# Nanobody variants against a DUF2283 domain-containing protein

The starting design is a 115-residue nanobody (VHH) that lies across several strands and neighbouring loops of its target, a DUF2283 domain-containing protein.

Target sequence: MATTKIENTLKEVYGLVSHFIKMPETKMWVDYDKEADVLYINFKRPQKATDSEMLENGVLLRYKETELVGITVLEASRGKRKENTCGKGIC

Starting design: QLQLVESGGGLVQAGGSMRLSCAASRNTDNYLMGWHRQAPGKQRELVAHILETFTAYADSVKGRFTISRDNTKNTVYLQMNSLKVEDTAVYYCAAHDTDIGESYWGQGTQVTVSS

This is the structural model for those sequences.
């Protein structure tokens, strides 16, 4: 049972490795707020974002000036939301 | 170290309106600010949140509730219109520091909607 939990976690890690090594940064901080269902990915910490751009499905690009410093995913477990498919400036 | 204090809760008749306030102990520009609620015997759930100008709402409150913020007052509001008995809950203010990944919660304010 504890071994099965570790095996399941390891399988998830194996699925992530190929994606992590393709990321534009080599250091990342990931926070998942399960209650709010928000996934925060920081490429800088402190992030110090000064501007943001909303994409489809509640995906928020976080910028410091023109540098991408993180991605925040709202409703992370749902993926797409219709009300957010036409975020500011994207349609 | 961020402190959040909710106010504005109370008793209201169904169909009525109420505004909740969440005063933060300092500027919250880098925080995702939100309202959550917990009805008796249920799990706490997201109601609405705001980051910068971008807002999102639970399906059960869309069109009735509006989250807003006034950064000059370090305050986040929840305007609740067309209240229903099922909106009865303790409402909590929450903040997530997007710079360092820390989260903070208020103590909650009771909202009771009577038929």
């Amino acid at each position: 049972m504890a071994t099965t939990k570790i095996e399941n976690t390891l399988k998830e890690v194996y699925g992530l490795v190929s994606h992590f090594i393709k990321m534009p940064e080599t250091k990342m901080w990931v926070d998942y707020d399960k209650e709010a269902d928000v996934l925060y990915i920081n490429f800088k910490r402190p992030q110090k974002a000064t501007d943001s751009e909303m994409l489809e499905n509640g995906v928020l690009l976080r910028y410091k000036e023109t540098e991408l410093v993180g991605i925040t995913v709202l409703e992370a477990s749902r993926g797409k939301r219709k009300e957010n498919t036409c975020g500011k400036g994207i349609c | 170290q961020l402190q959040l204090v909710e106010s504005g809760g109370g008793l209201v008749q169904a169909g009525g309106s109420m505004r909740l306030s969440c005063a933060a102990s300092r500027n919250t520009d880098n925080y995702l600010m939100g309202w959550h609620r917990q009805a008796p015997g249920k799990q706490r759930e997201l109601v609405a949140h705001i980051l910068e100008t971008f807002t999102a709402y639970a399906d059960s409150v869309k069109g009735r509730f509006t989250i807003s913020r006034d950064n000059t007052k370090n305050t986040v509001y929840l305007q609740m219109n067309s209240l229903k008995v099922e909106d009865t809950a303790v409402y909590y203010c929450a903040a997530h520091d997007t710079d360092i990944g820390e989260s903070y919660w208020g103590q909650g304010t009771q909202v009771t909607v009577s038929s």

All structures and effects on binding here are computed, not measured. Numbering runs sequentially along each chain and follows no antibody scheme.

On the target's strands, binder Leu32 in CDR1 rests against Val38 and Tyr40. In CDR2, Leu51 and Phe54 together cover target Met54, Leu60 and Arg62, while Glu52 pairs with that arginine. CDR3 runs from target Tyr40 to the loop at Pro46–Lys48, and framework residues His36, Arg44 and Leu46 meet another target loop at Glu35 and Ala36. Each variant is built on and compared with the template, the best design so far.

## H96V

Under H96V, predicted affinity for the target drops sharply. His96 in CDR3 lies against target Tyr40, whereas the valine variant cannot be placed on the target with confidence. A short, branched side chain may lack the reach this site needs. The template keeps His96.

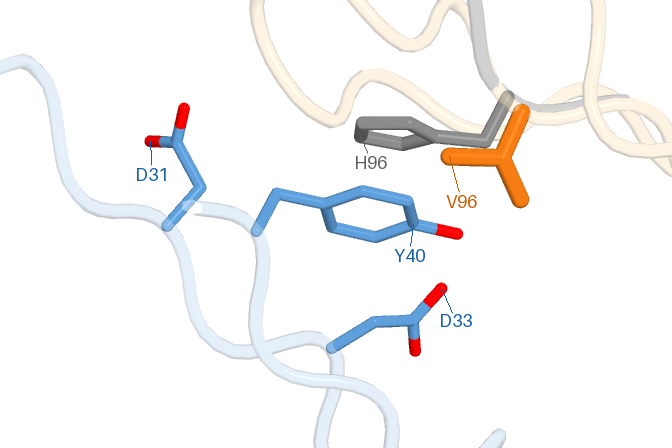
H96V beside target Asp31, Asp33 and Tyr40, with the old side chain gray, the new one orange and target residues blue. In every panel, a dashed line is a polar contact in that particular model; only those that persist from model to model count as bonds in the text.

## H96I

H96I probably leaves the binder holding the target far less tightly, the modelling suggests. Again no reliable pose emerges. Isoleucine is larger than valine but also nonpolar and branched next to the backbone (beta-branched), so extra hydrophobic bulk seems no substitute for histidine at target Tyr40. His96 stays.

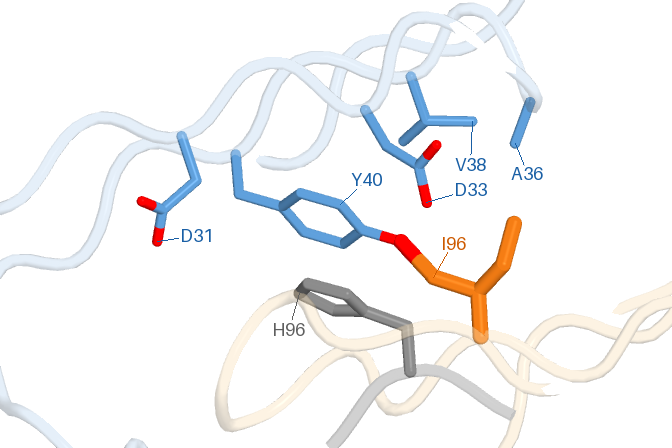
H96I with target Asp31, Asp33, Val38 and Tyr40.

## I100Y

Binding after I100Y is predicted to be stronger. Ile100 in CDR3 only grazes target Arg45, while tyrosine settles against Pro46. Aromatic rings pair well with proline, which may outweigh two costs: binder Asp99 loses its backbone hydrogen bond with target Gln47, and binder Lys62 nears the like charge of target Arg78. This variant becomes the template.

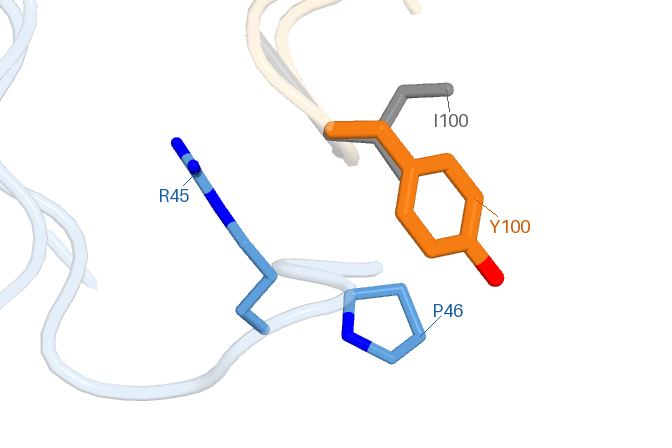
I100Y with target Arg45 and Pro46.

## F54R and Y57P

Under F54R and Y57P together, computed affinity falls steeply. In the template's CDR2, Phe54 covers target Met54 and Leu60, and Tyr57 brushes target Glu75. The variant has no dependable pose. Arginine may suit the hydrophobic patch poorly, and proline may distort the backbone, but their effects cannot be separated. Neither is kept.

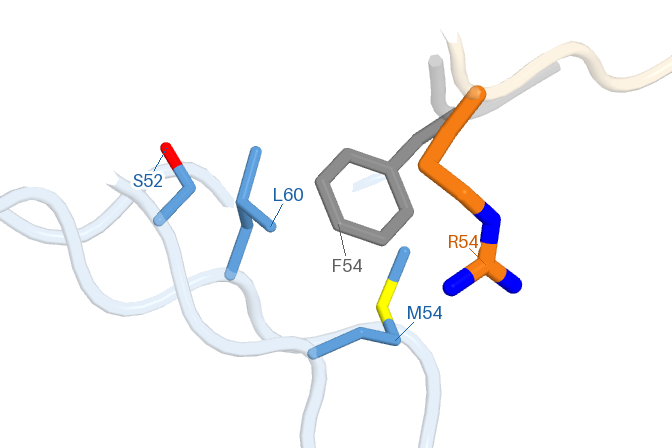
F54R with target Ser52, Met54 and Leu60, the variant laid onto the earlier design's pose.

## L32I

L32I is expected to leave the binder attached much less tightly. Leu32 in CDR1 touches target Val38 and Tyr40; with isoleucine, the binder's placement becomes uncertain. The two side chains are equal in size, so the position of the branch likely matters against these strand residues. The template keeps Leu32.

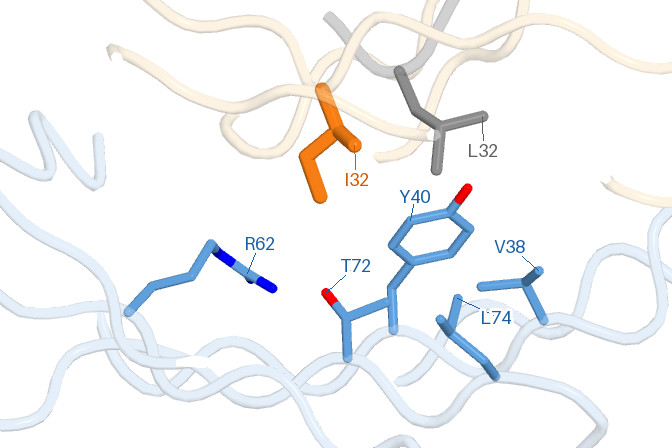
L32I with target Val38, Tyr40, Arg62, Thr72 and Leu74.

## A56S and H96K

Modelled binding after A56S and H96K is stronger. Ala56 in CDR2 has no lasting contact, whereas serine hydrogen-bonds to target Glu75. Lys96 lies against target Tyr40, as histidine does, and adds a salt bridge to target Asp31. Binder His49 also gains contact with target Ala36, while binder Leu32 leaves Tyr40. Both changes give an acidic group a partner, so either or both may be responsible. Both enter the template.

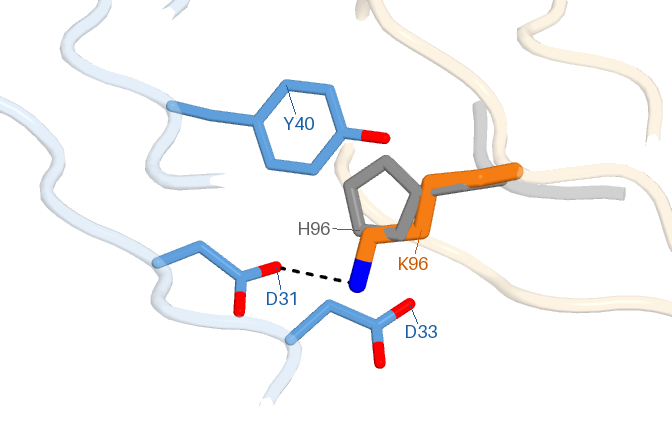
H96K with target Asp31, Asp33 and Tyr40.

## E52D

Under E52D, predicted affinity holds about steady. Like Glu52 in CDR2, aspartate hydrogen-bonds to target Ser52 and forms a salt bridge with target Arg62. Binder Phe54 also picks up contact with that serine. The acidic group appears to matter more than the length of its side chain. The template retains Glu52.

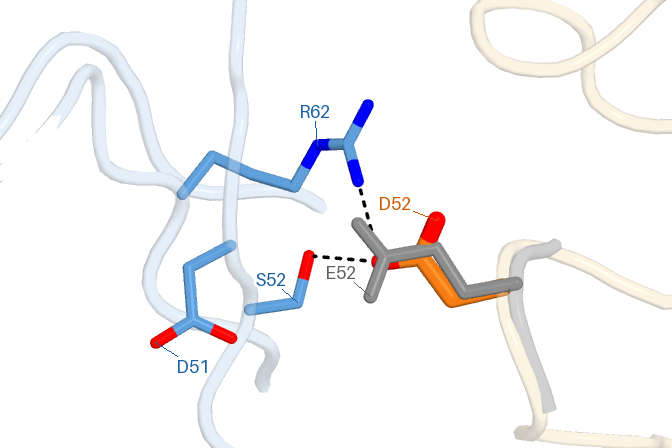
E52D with target Asp51, Ser52 and Arg62.

## T98Y

T98Y probably loosens the binder's hold greatly, according to the prediction. Thr98 in CDR3 hydrogen-bonds to target Arg62 and, through its backbone, to target Asn42. Tyrosine keeps the backbone bond but trades the other for packing against target Tyr40 and Arg62. Contacts also rearrange elsewhere: binder Asn30 now bonds to that arginine, binder Phe54 swaps target Leu60 for Leu74, and binder Tyr100 loses a backbone bond to target Arg45. The ring may be too bulky here, and Thr98 stays.

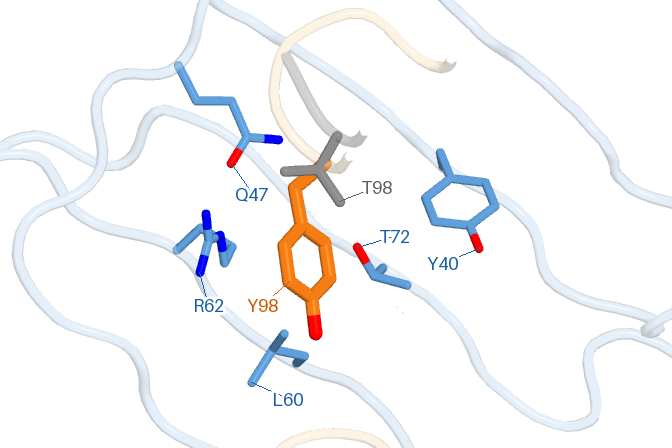
T98Y with target Tyr40, Gln47, Leu60, Arg62 and Thr72.

## D99T

Binding after D99T is computed to be much weaker. Asp99 in CDR3 rests on target Pro46 and hydrogen-bonds to the backbone of Gln47 and Lys48. Threonine bonds instead to target Asn42, Gln47 and Arg62. The binder shifts, and its Glu52 loses the salt bridge to target Arg62. Aspartate's grip on the loop backbone may help align the whole interface, and the template keeps it.

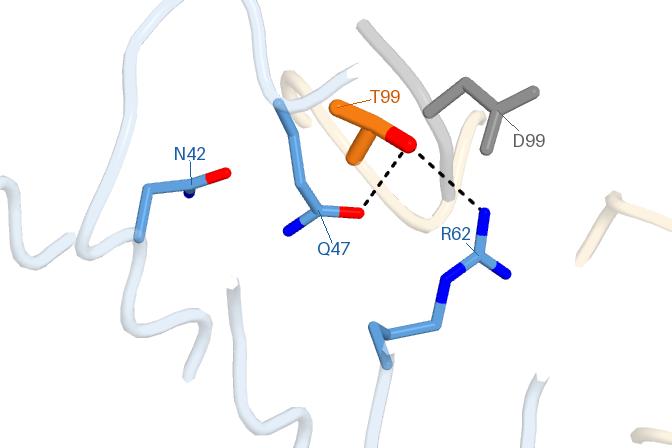
D99T with target Asn42, Gln47 and Arg62, the old binder laid onto the new pose.

## H49K and Y100T

Under H49K and Y100T, expected affinity goes down a long way. In the template, His49 in CDR2 touches target Ala36, and Tyr100 lies along target Arg45 and Pro46. The variant finds no convincing pose. Losing the tyrosine ring, placing a charge beside a nonpolar residue, or both could be the cause. Neither change is carried forward.

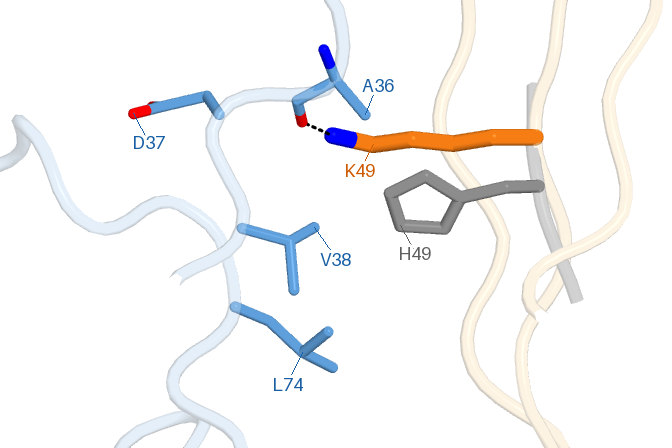
H49K with target Ala36, Asp37, Val38 and Leu74.

## D99E

D99E is predicted to leave the binder gripping far less tightly. Glutamate still reaches the backbone of target Gln47 and Lys48 but leans on Gln47 instead of Pro46. It takes over the backbone bond to target Asn42 from binder Thr98, and binder Tyr100 loses its bond to target Arg45. Since the charge is unchanged, the extra length plausibly pushes CDR3 out of register. Asp99 remains.

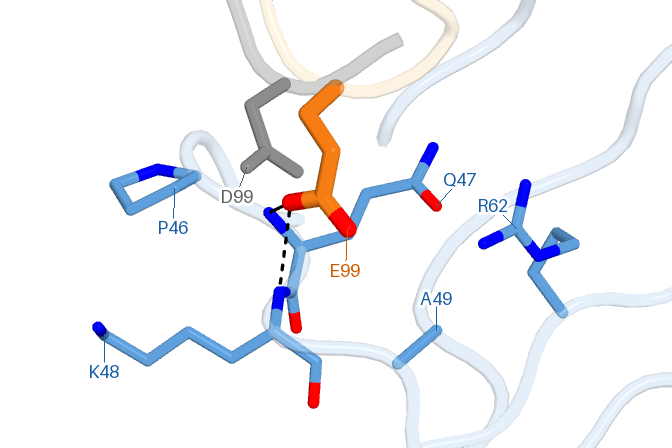
D99E with target Pro46, Gln47, Lys48, Ala49 and Arg62.

## Y100I

Predicted binding after Y100I is much weaker. Restoring isoleucine replaces packing against target Arg45 and Pro46, and a backbone bond to Arg45, with a glancing touch on that arginine. Binder Asp99 also loses target Pro46, and binder Leu51 loses target Arg62, which suggests that the ring steadies contacts beyond its own. The template keeps Tyr100.

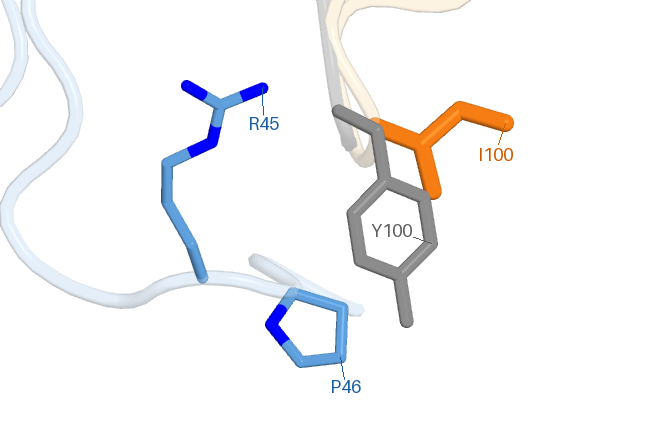
Y100I with target Arg45 and Pro46.

## E52L

Under E52L, modelled affinity goes down. Leucine reaches target Met54 but cannot make glutamate's hydrogen bond to target Ser52 or its salt bridge with target Arg62. Binder Leu51 loses that arginine too. Together with E52D, this points to a preference for an acid here. Glu52 stays.

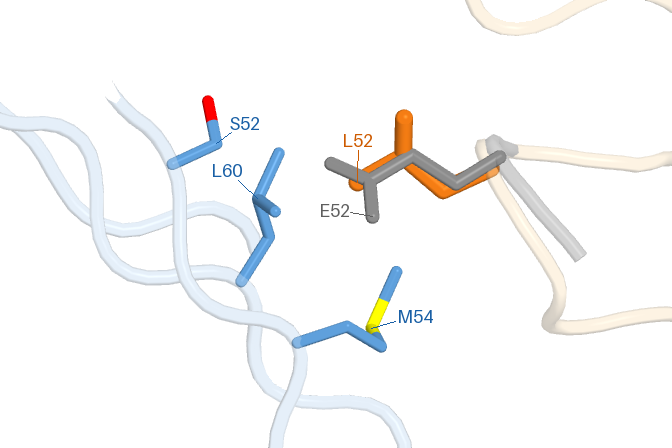
E52L with target Ser52, Met54 and Leu60, the old binder laid onto the new pose.

## L32V

L32V likely leaves the binder less tightly bound, as modelled. The template's Leu32 contacts target Val38, whereas valine contacts target Tyr40, and binder His49 parts from target Ala36. Both beta-branched replacements seem to fit less well than leucine, though the contacts do not explain why valine costs less than isoleucine. Leu32 is retained.

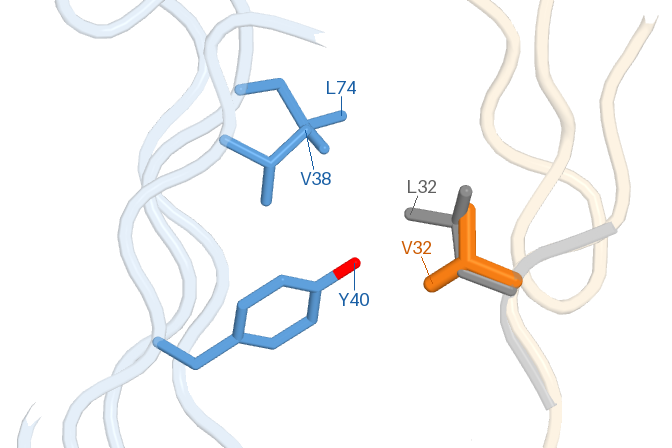
L32V with target Val38, Tyr40 and Leu74.

## Y100E

Binding after Y100E is expected to be far weaker. Glutamate preserves the backbone hydrogen bond to target Arg45 but gives up tyrosine's packing against Arg45 and Pro46, and no salt bridge forms in return. This loop appears to favor a broad ring over an opposite charge. Tyr100 stays.

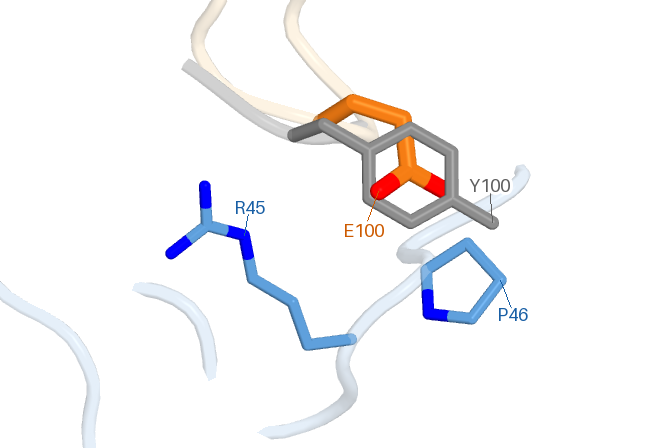
Y100E with target Arg45 and Pro46.

## G101L

Under G101L, predicted affinity goes up. Gly101 in CDR3 has no side chain and only skims target Asp31 and Arg45. Leucine nestles against target Trp29, Asp31, Tyr40 and Asn42, probably covering a partly aromatic strand surface that glycine leaves open. Binder Asp99 also regains its backbone-to-backbone bond with target Gln47 and rests against Lys48. Leu101 joins the template.

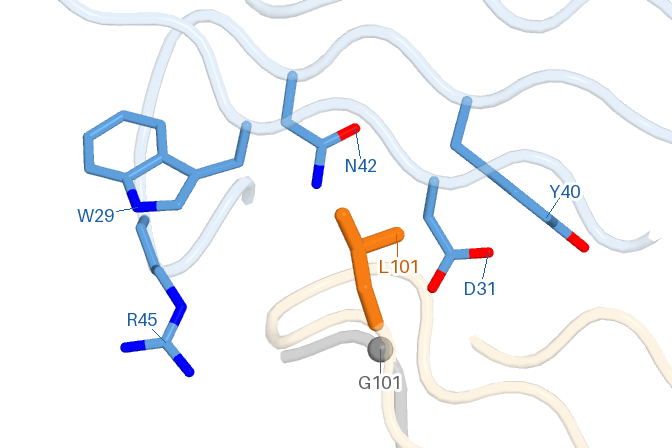
G101L with target Trp29, Asp31, Tyr40, Asn42 and Arg45.

## L101W

L101W is computed to leave the binder holding the target less tightly. Tryptophan touches everything leucine does, plus target Val30 and Arg45, and binder Lys96 gains a salt bridge with target Asp33. However, binder Asp99 loses its backbone-to-backbone bond with target Gln47 and its packing against Lys48. The large ring may displace CDR3, though the contacts alone do not settle the cause. Leu101 is kept.

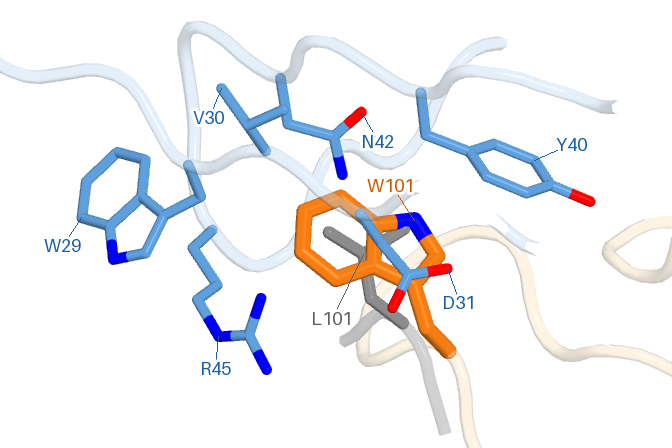
L101W with target Trp29, Val30, Asp31, Tyr40, Asn42 and Arg45.

## The final design

The best design overall carries A56S, H96K, I100Y and G101L. It is predicted to bind far better than the starting design, and its interface is modelled with confidence.

Final sequence: QLQLVESGGGLVQAGGSMRLSCAASRNTDNYLMGWHRQAPGKQRELVAHILETFTSYADSVKGRFTISRDNTKNTVYLQMNSLKVEDTAVYYCAAKDTDYLESYWGQGTQVTVSS

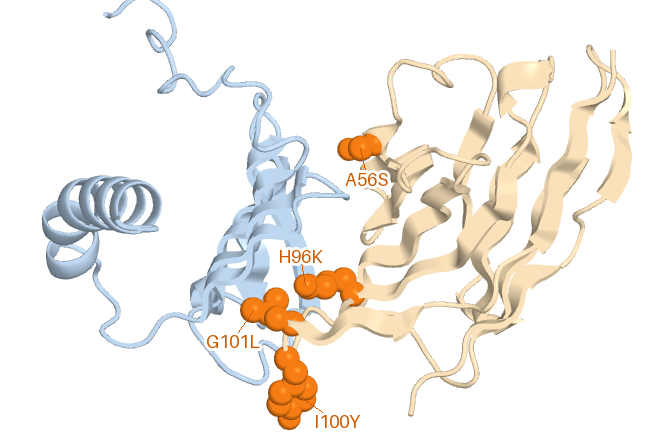
The whole final complex, with the target pale blue, the binder pale orange and the side chains that differ from the start as orange spheres.

## What this target wants from a binder

The predictions favor a closely fitted CDR3. Binder position 98 suits a small, polar threonine that bonds to target Arg62, and 99 suits aspartate against the backbone of target Gln47 and Lys48. Position 100 does best with a tyrosine ring along target Arg45 and Pro46, and 101 with a medium-sized hydrophobic side chain beside target Trp29 and Tyr40. Lysine at 96 and serine at CDR2 position 56, facing target Asp31 and Glu75, are favored as a pair.

Elsewhere, the predictions favor leucine at binder position 32 against target Val38, and either acid at 52 opposite target Arg62. The final design also retains binder Leu51 and Phe54 on the patch around target Leu60, and the framework contacts with target Glu35, although no variant tests these alone.

The changes to avoid, by the same predictions, are beta-branched residues at 32 and 96, a nonpolar residue at 52, a bulky ring at 98 or 101, a longer or neutral side chain at 99, and loss of the ring at 100. Shape appears to count as much as chemistry here, since neither keeping a charge nor adding contacts is enough to preserve predicted affinity.